The starting design was a 64-residue minibinder that laid two helices against a mostly helical surface of an ankyrin repeat protein from Endopterygota.

Target sequence: MEEKKNSSVGLQIEAPSPTPDRMNFDIDLGNLPKPLTIEEKKYLLAVERGDVANVRRMLQKALRTKSVNINCVDSLGRGALTLAIDGENLEMVELLVIMGVETKDALLEAINQEFVEAVELLLEHEELIHKDGELYSWQKVDINTAQYSREITPLILAAHKNNYEIIKLLLDRGATLPQPHLSIQII

Starting binder sequence: DFDDIIKMIIYIAFLLIRFLKRQRRRRNDGDDDDRTRRRARRYLSMMLQVIIDLMREIEEEDDR

Folding the sequences together gives this model.
């Protein structure tokens, strides 16, 4: 899957005919996702292996040298935070959150893994950075998410998992069900 | 880039201040148990450690 999708617009390099280098696609509309650099591969691997000390060092160096996009994703679209949640590594999740890695679908991923401590951490972190007038992530459905496109809320997912501890964490923070139907009445 | 390191230090300090205010509120409300306190100490310790390491990064740059 990864190799096909990543290179569909990047016909630039895989020269079936010899070398399509310097064809227009290098500078075409220029918005192709960049392949992972070696340093970014090392970063994601260190996260997957749970090497917290090394990841901390890599993230700090990335701030100075910009050698690693801390929000890079692998061929399956998994970023560092997703990998840490999949590995149930709370210390890694804490580090990545503190260093400002984007949380996108991490709350749903933590609920799916039934990783209660990560759920609580992510809820608390969002509360710390919350801006007045904005909805919390557990109170909205993002139809643009590729992984959870069925209008699944954190509360619905926790109920599907039958995880009462996560349900309680969410209800204590005012999690809601999506409105029954969001069709706008033209009246 | 000193700017990005400094921005991160400021951001983590912001998190730290809000986190401490929340922990004070929990203590005043009596919603503070041993597990919550231990987790809070671990998280606080990591924030402090990251700030210390970032400040050390700045000092090493100045020694050139």
């Amino acid at each position: 899957m990864e190799e096909k999708k990543n290179s569909s617009v990047g016909l630039q390099i895989e020269a079936p005919s010899p070398t399509p280098d310097r064809m227009n696609f290098d500078i075409d509309l220029g918005n192709l996702p960049k392949p992972l650099t070696i340093e970014e591969k090392k970063y994601l691997l260190a996260v997957e292996r749970g090497d917290v000390a090394n990841v901390r060092r890599m993230l700090q160096k990335a701030l100075r040298t910009k050698s690693v996009n801390i929000n890079c994703v692998d061929s399956l679209g998994r970023g560092a935070l997703t990998l840490a949640i999949d590995g149930e590594n709370l210390e890694m999740v804490e580090l990545l959150v503190i260093m400002g890695v984007e949380t996108k679908d991490a709350l749903l991923e933590a609920i799916n893994q039934e990783f209660v401590e990560a759920v609580e951490l992510l809820l608390e972190h969002e509360e710390l950075i919350h801006k007045d007038g904005e909805l919390y992530s557990w109170q909205k459905v993002d139809i643009n998410t590729a992984q959870y496109s069925r209008e699944i809320t954190p509360l619905i997912l926790a109920a599907h998992k039958n995880n009462y501890e996560i349900i309680k964490l969410l209800l204590d923070r005012g999690a809601t069900l999506p409105q029954p139907h969001l069709s706008i009445q033209i009246i | 880039d000193f700017d990005d390191i400094i921005k991160m230090i400021i951001y983590i300090a912001f998190l730290l201040i809000r986190f401490l205010k929340r922990q004070r509120r929990r203590r005043n409300d009596g919603d503070d148990d041993d597990r919550t306190r231990r987790r809070a100490r671990r998280y606080l310790s990591m924030m402090l450690q990251v700030i210390i390491d970032l400040m050390r990064e700045i000092e090493e740059e100045d020694d050139r």

All structures and binding effects described here were computed, and none was tested by experiment.

Binder I12, Y43, M46 and M47 gathered around target I98, while binder M8 lay against target L63 and M99. Further along helix 1, binder L15, R18 and F19 covered target L128. Around these hydrophobic patches, binder R22, R26, R39 and R42 formed salt bridges with target E127, E124, E120 and E94, respectively, and binder E57 paired with target R64.

## Mutant 1: M46W

Predicted affinity fell sharply with M46W. The methionine on helix 2 had fitted among target E91, E94, L95 and I98, but with tryptophan the binder could not be placed reliably. The large, rigid ring was probably too much for a site that suited a flexible chain. The starting sequence remained the working design.

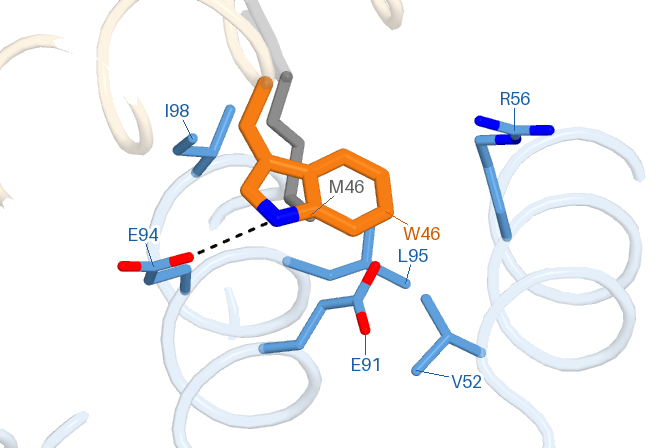
M46W near target E91, E94, L95 and I98, with the old side chain gray, the new one orange and target residues blue. Throughout, dashed lines are the polar contacts of just the one model drawn; the text counts only contacts that most of the models share.

## Mutant 2: Y11I+R39V

Y11I+R39V was far inferior by the score and was dropped. Binder Y11 had only grazed target I98, G100, H125 and I129, whereas R39 had paired with target E120. Valine cannot form that salt bridge, a possible cause, but the mutant gave no dependable binding geometry and the two mutations could not be separated.

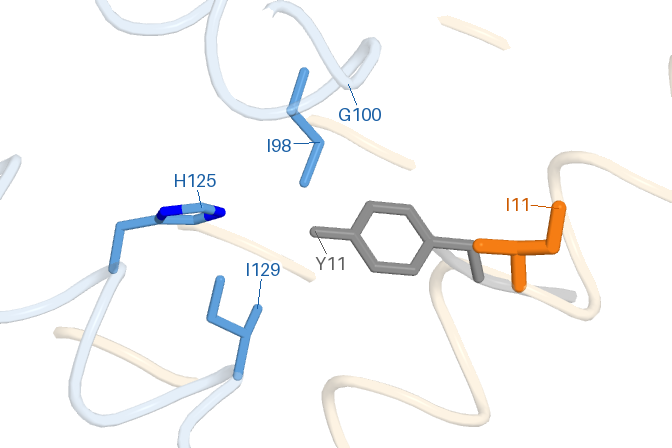
Y11I beside target I98, G100, H125 and I129.

## Mutant 3: R22H+L54H

With R22H+L54H, computed binding went down steeply. Binder R22 had rested on target E124 and paired with E127, while binder L54 had leaned on target Q60. Histidine, short and mostly neutral, may substitute poorly for both a long cation and an aliphatic side chain. No convincing complex emerged to show which mattered, and neither mutation was kept.

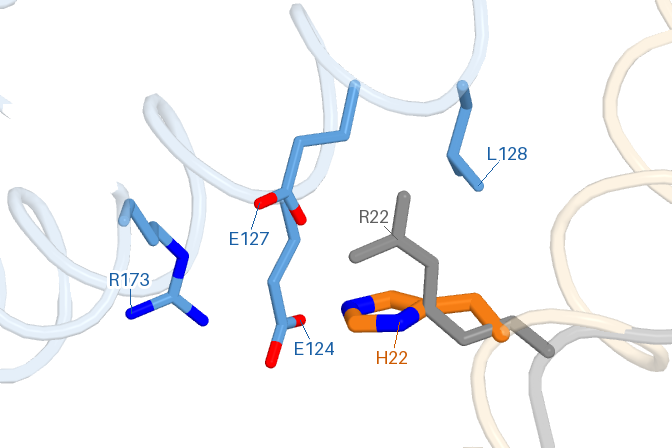
R22H with target E124, E127, L128 and R173.

## Mutant 4: D53R

D53R left predicted affinity about level. The aspartate had skimmed target R56 and Q60; arginine lay against R56 and made a backbone hydrogen bond with Q60. Binder R22 and R39 also gained salt bridges to target E124. Repulsion from the positively charged target R56 may have cancelled these gains. The working design kept D53.

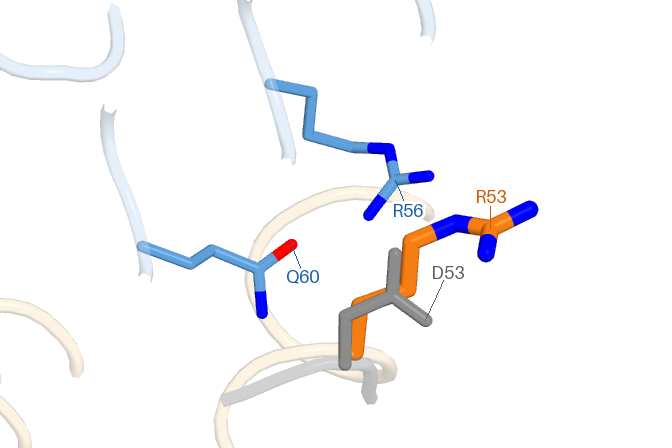
D53R opposite target R56 and Q60.

## Mutant 5: D1S+M8R

Predicted affinity rose with D1S+M8R, which became the working design. R8 preserved methionine's packing against target L63 and M99 and added a hydrogen bond to the backbone of target I98, a dual role that suits arginine's hydrocarbon stem and polar tip. At the binder's N-terminus, S1 kept the backbone hydrogen bond to target R64 and added one to L63. Binder D4, Y11 and V50 also settled against target L63, I129 and I98, respectively. Either mutation, or both, could have supplied the gain.

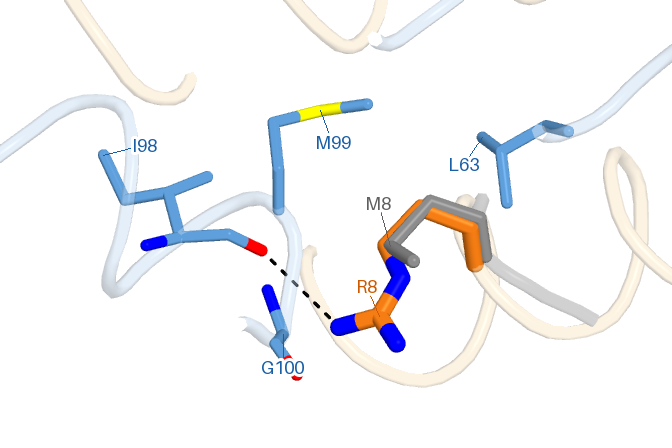
M8R alongside target L63, I98, M99 and G100.

## Mutant 6: R22K

Computed binding was essentially unchanged by R22K, which was not adopted. Lysine gave up packing on target E124 but retained the salt bridge to E127, still near the like charge of target R173. A positive charge able to reach the glutamate appeared to matter more than the exact side chain.

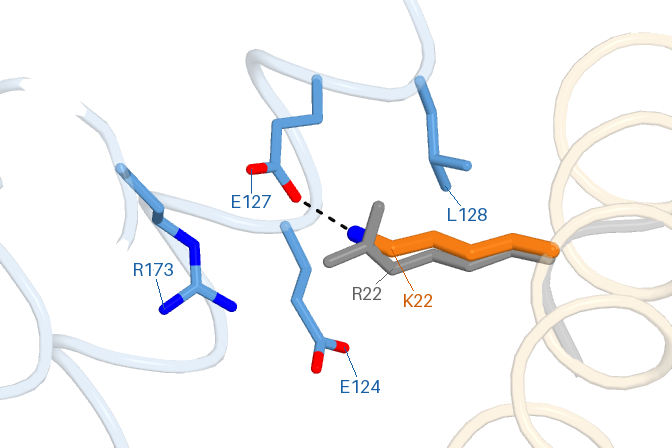
R22K near target E124, E127, L128 and R173.

## Mutant 7: Y11I+L54F

Y11I+L54F was predicted to diminish binding. In the working design, Y11 hydrogen-bonded to target H125 and lay against I129; isoleucine made no lasting target contact. F54 kept leucine's contacts with target Q60 and L63 and reached M99 too. The lost tyrosine contacts or the added bulk at position 54 could have been responsible, and the pair was discarded.

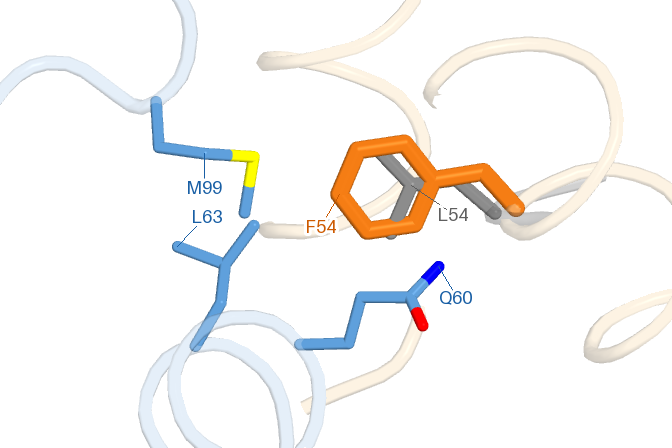
L54F facing target Q60, L63 and M99.

## Mutant 8: F19I

F19I was comparable to the working design by the score. Both side chains sat on target L128, suggesting that this hydrophobic contact did not require an aromatic ring. Binder Y11 lost its hold on target H125 and I129 at no evident net cost. F19 stayed.

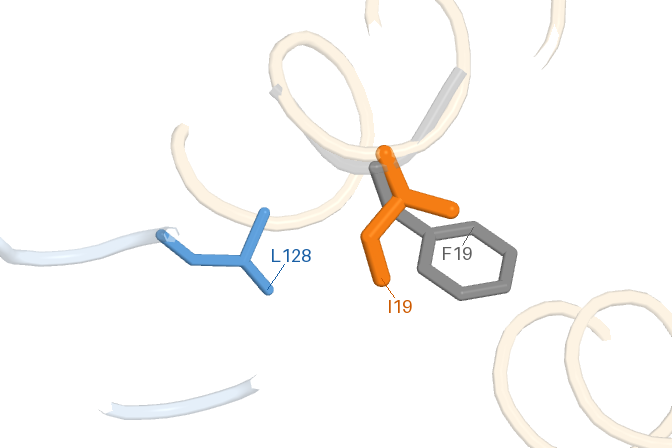
F19I next to target L128.

## Mutant 9: L15F

Predicted affinity decreased greatly with L15F, so leucine was retained. Both residues touched target H125, but binder Y11, a helical turn away, lost its contacts with target H125 and I129. F19I had tolerated that same loss, so the contacts did not explain the drop. Crowding by the larger ring was one possibility.

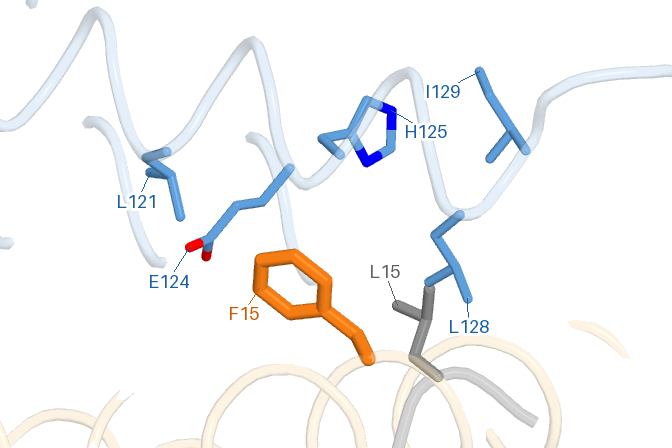
L15F among target L121, E124, H125, L128 and I129.

## Mutant 10: R18K+Y43R

R18K+Y43R was inferior by the score and was set aside. K18 reproduced arginine's packing on target L128 and its hydrogen bond to that backbone. R43, however, abandoned tyrosine's place against target E94, I98 and L121 and bonded to target H125, which lost its hydrogen bond with binder Y11. Uncovering the hydrophobic patch seemed the likelier cause, though neither mutation was tested alone.

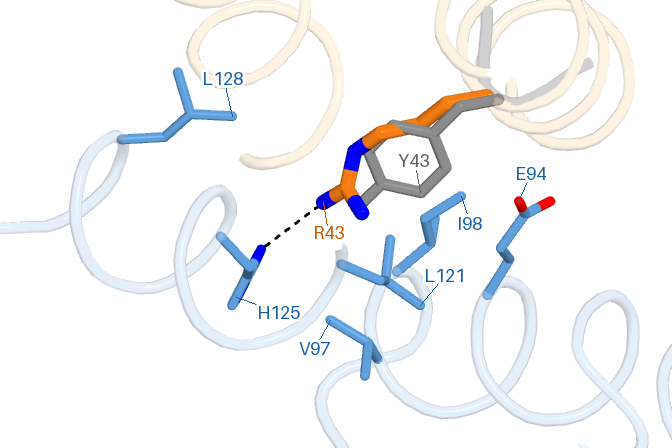
Y43R with target E94, I98, L121 and H125.

## Mutant 11: L44A

Computed binding went up with L44A, and it joined D1S+M8R in the working design. Neither residue at this helix 2 position touched the target consistently. Binder M46 gained packing on target E94, while binder Y11 lost target H125 and I129, and binder I12 lost target I98. These shifts offered no clear explanation; the smaller side chain may have altered how the binder's helices sat together.

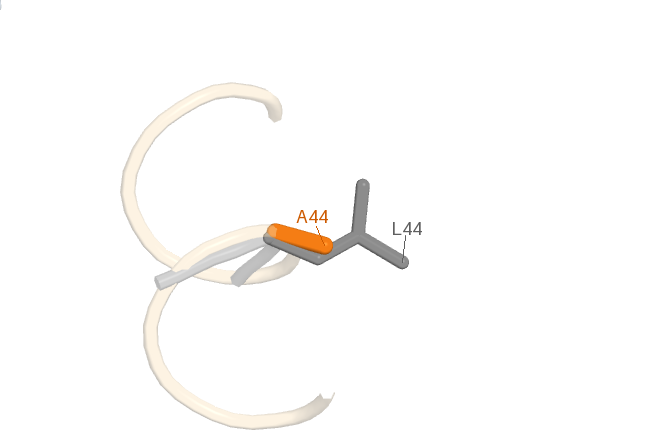
L44A, with no target residue near enough to be drawn.

## Mutant 12: R18W+E57Q

Predicted affinity fell for R18W+E57Q, and neither mutation was carried forward. R18 had lain on target L128 and bonded to its backbone, whereas tryptophan rested on target E124. Neutral Q57 lost the salt bridge to target R64 and only brushed that residue and Q60. Each mutation removed a polar anchor, so either could have contributed.

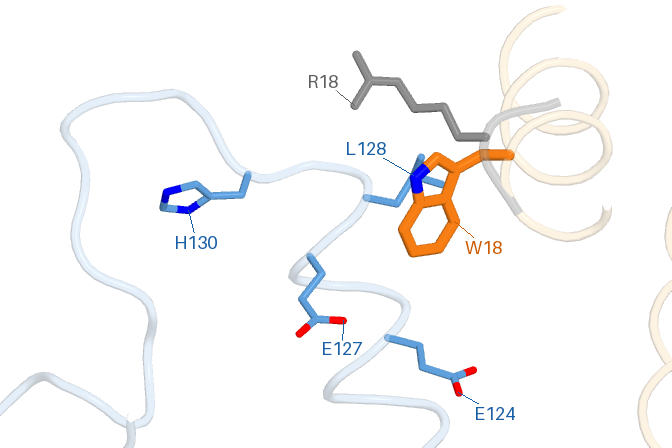
R18W beside target E124, E127, L128 and H130.

## Mutant 13: R39V

On its own, R39V was predicted to diminish binding severely, and it was rejected. By now R39 made only slight contact with target L121, so a broken salt bridge could not explain the result. Valine lay against target E117, binder R35 and T36 made new contacts with target V116 and E120, and binder L15 left target H125. Losing a positive charge near this acidic surface may have shifted the binder. R39V might likewise have sufficed for the drop in mutant 2.

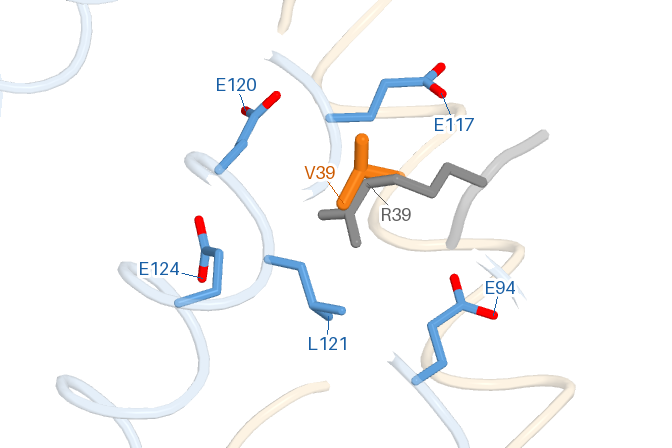
R39V near target E117, E120, L121 and E124.

## Mutant 14: M46H

Predicted affinity held steady with M46H, and methionine stayed. Histidine maintained packing on target E91, E94, L95 and I98 and added hydrogen bonds to target R56 and E94. Binder L15 and L54, however, lost contact with target H125 and L63, perhaps offsetting the benefit. Tolerance of this smaller ring supported size as tryptophan's problem.

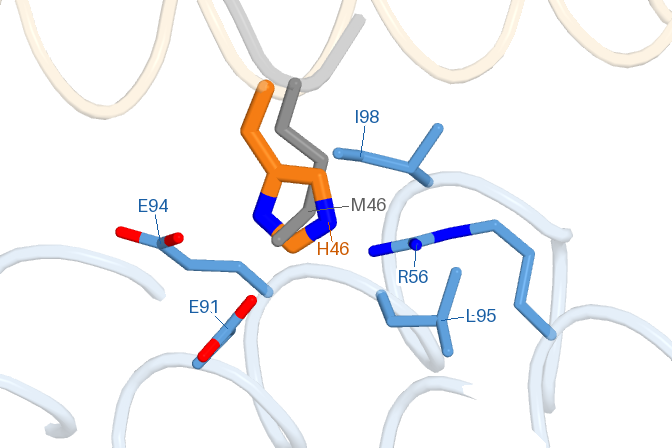
M46H among target R56, E91, E94, L95 and I98.

## Mutant 15: L54F

Computed binding went down with L54F alone, and it was not kept. Phenylalanine again added target M99 to leucine's contacts with target Q60 and L63, and this time binder R8 lost its packing on M99. Both mutants carrying F54 fared worse, suggesting that the ring fitted less well despite touching more of the target.

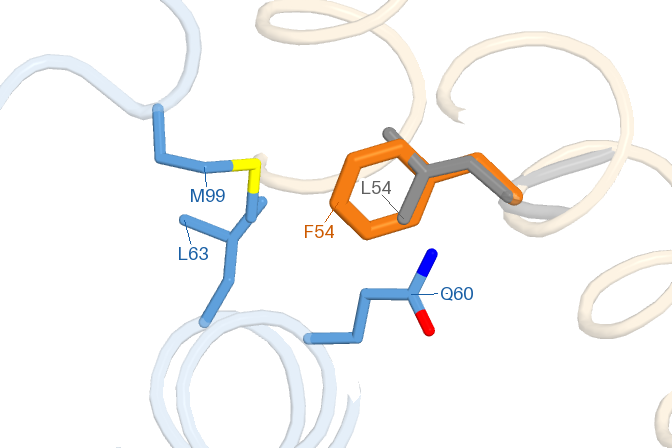
L54F against target Q60, L63 and M99.

## Final design

The best design was D1S+M8R+L44A, far superior to the start by the score and with a confidently predicted interface.

Final binder sequence: SFDDIIKRIIYIAFLLIRFLKRQRRRRNDGDDDDRTRRRARRYASMMLQVIIDLMREIEEEDDR

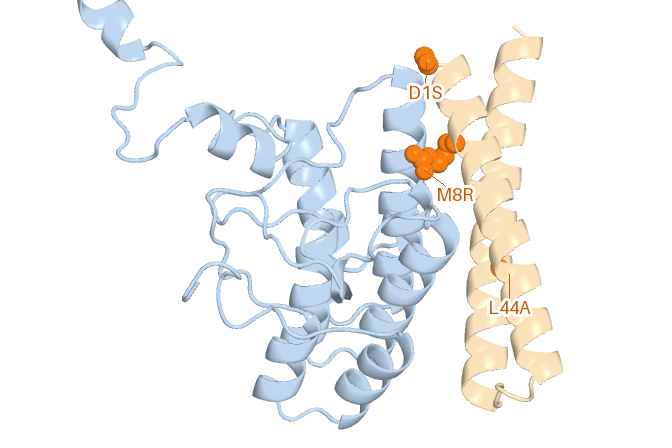
The final complex, with the target pale blue, the binder pale orange and the side chains changed by D1S+M8R+L44A as orange spheres.

The predictions favored hydrophobic cover for target I98 from binder Y43, M46, M47 and V50, with leucines at binder positions 15 and 54 against target H125 and Q60/L63. Binder position 46 accepted methionine or histidine, and position 19 phenylalanine or isoleucine. Hydrogen bonds to the target backbone came from R18 and from S1 and R8, which were favored as a pair. Away from the interface, alanine was preferred to leucine at position 44.

Around the rim, the models favored complementary charges: binder arginine or lysine at 22 for target E127, R35 and R42 for target E120 and E94, and E57 for target R64, with R39 retained despite its sparse contacts. They argued against tryptophan at binder position 46, phenylalanine at 15 or 54 and valine at 39. Less certainly, because these changes came in pairs, they disfavored giving up the Y43 ring or the polar anchors at 18, 22 and 57.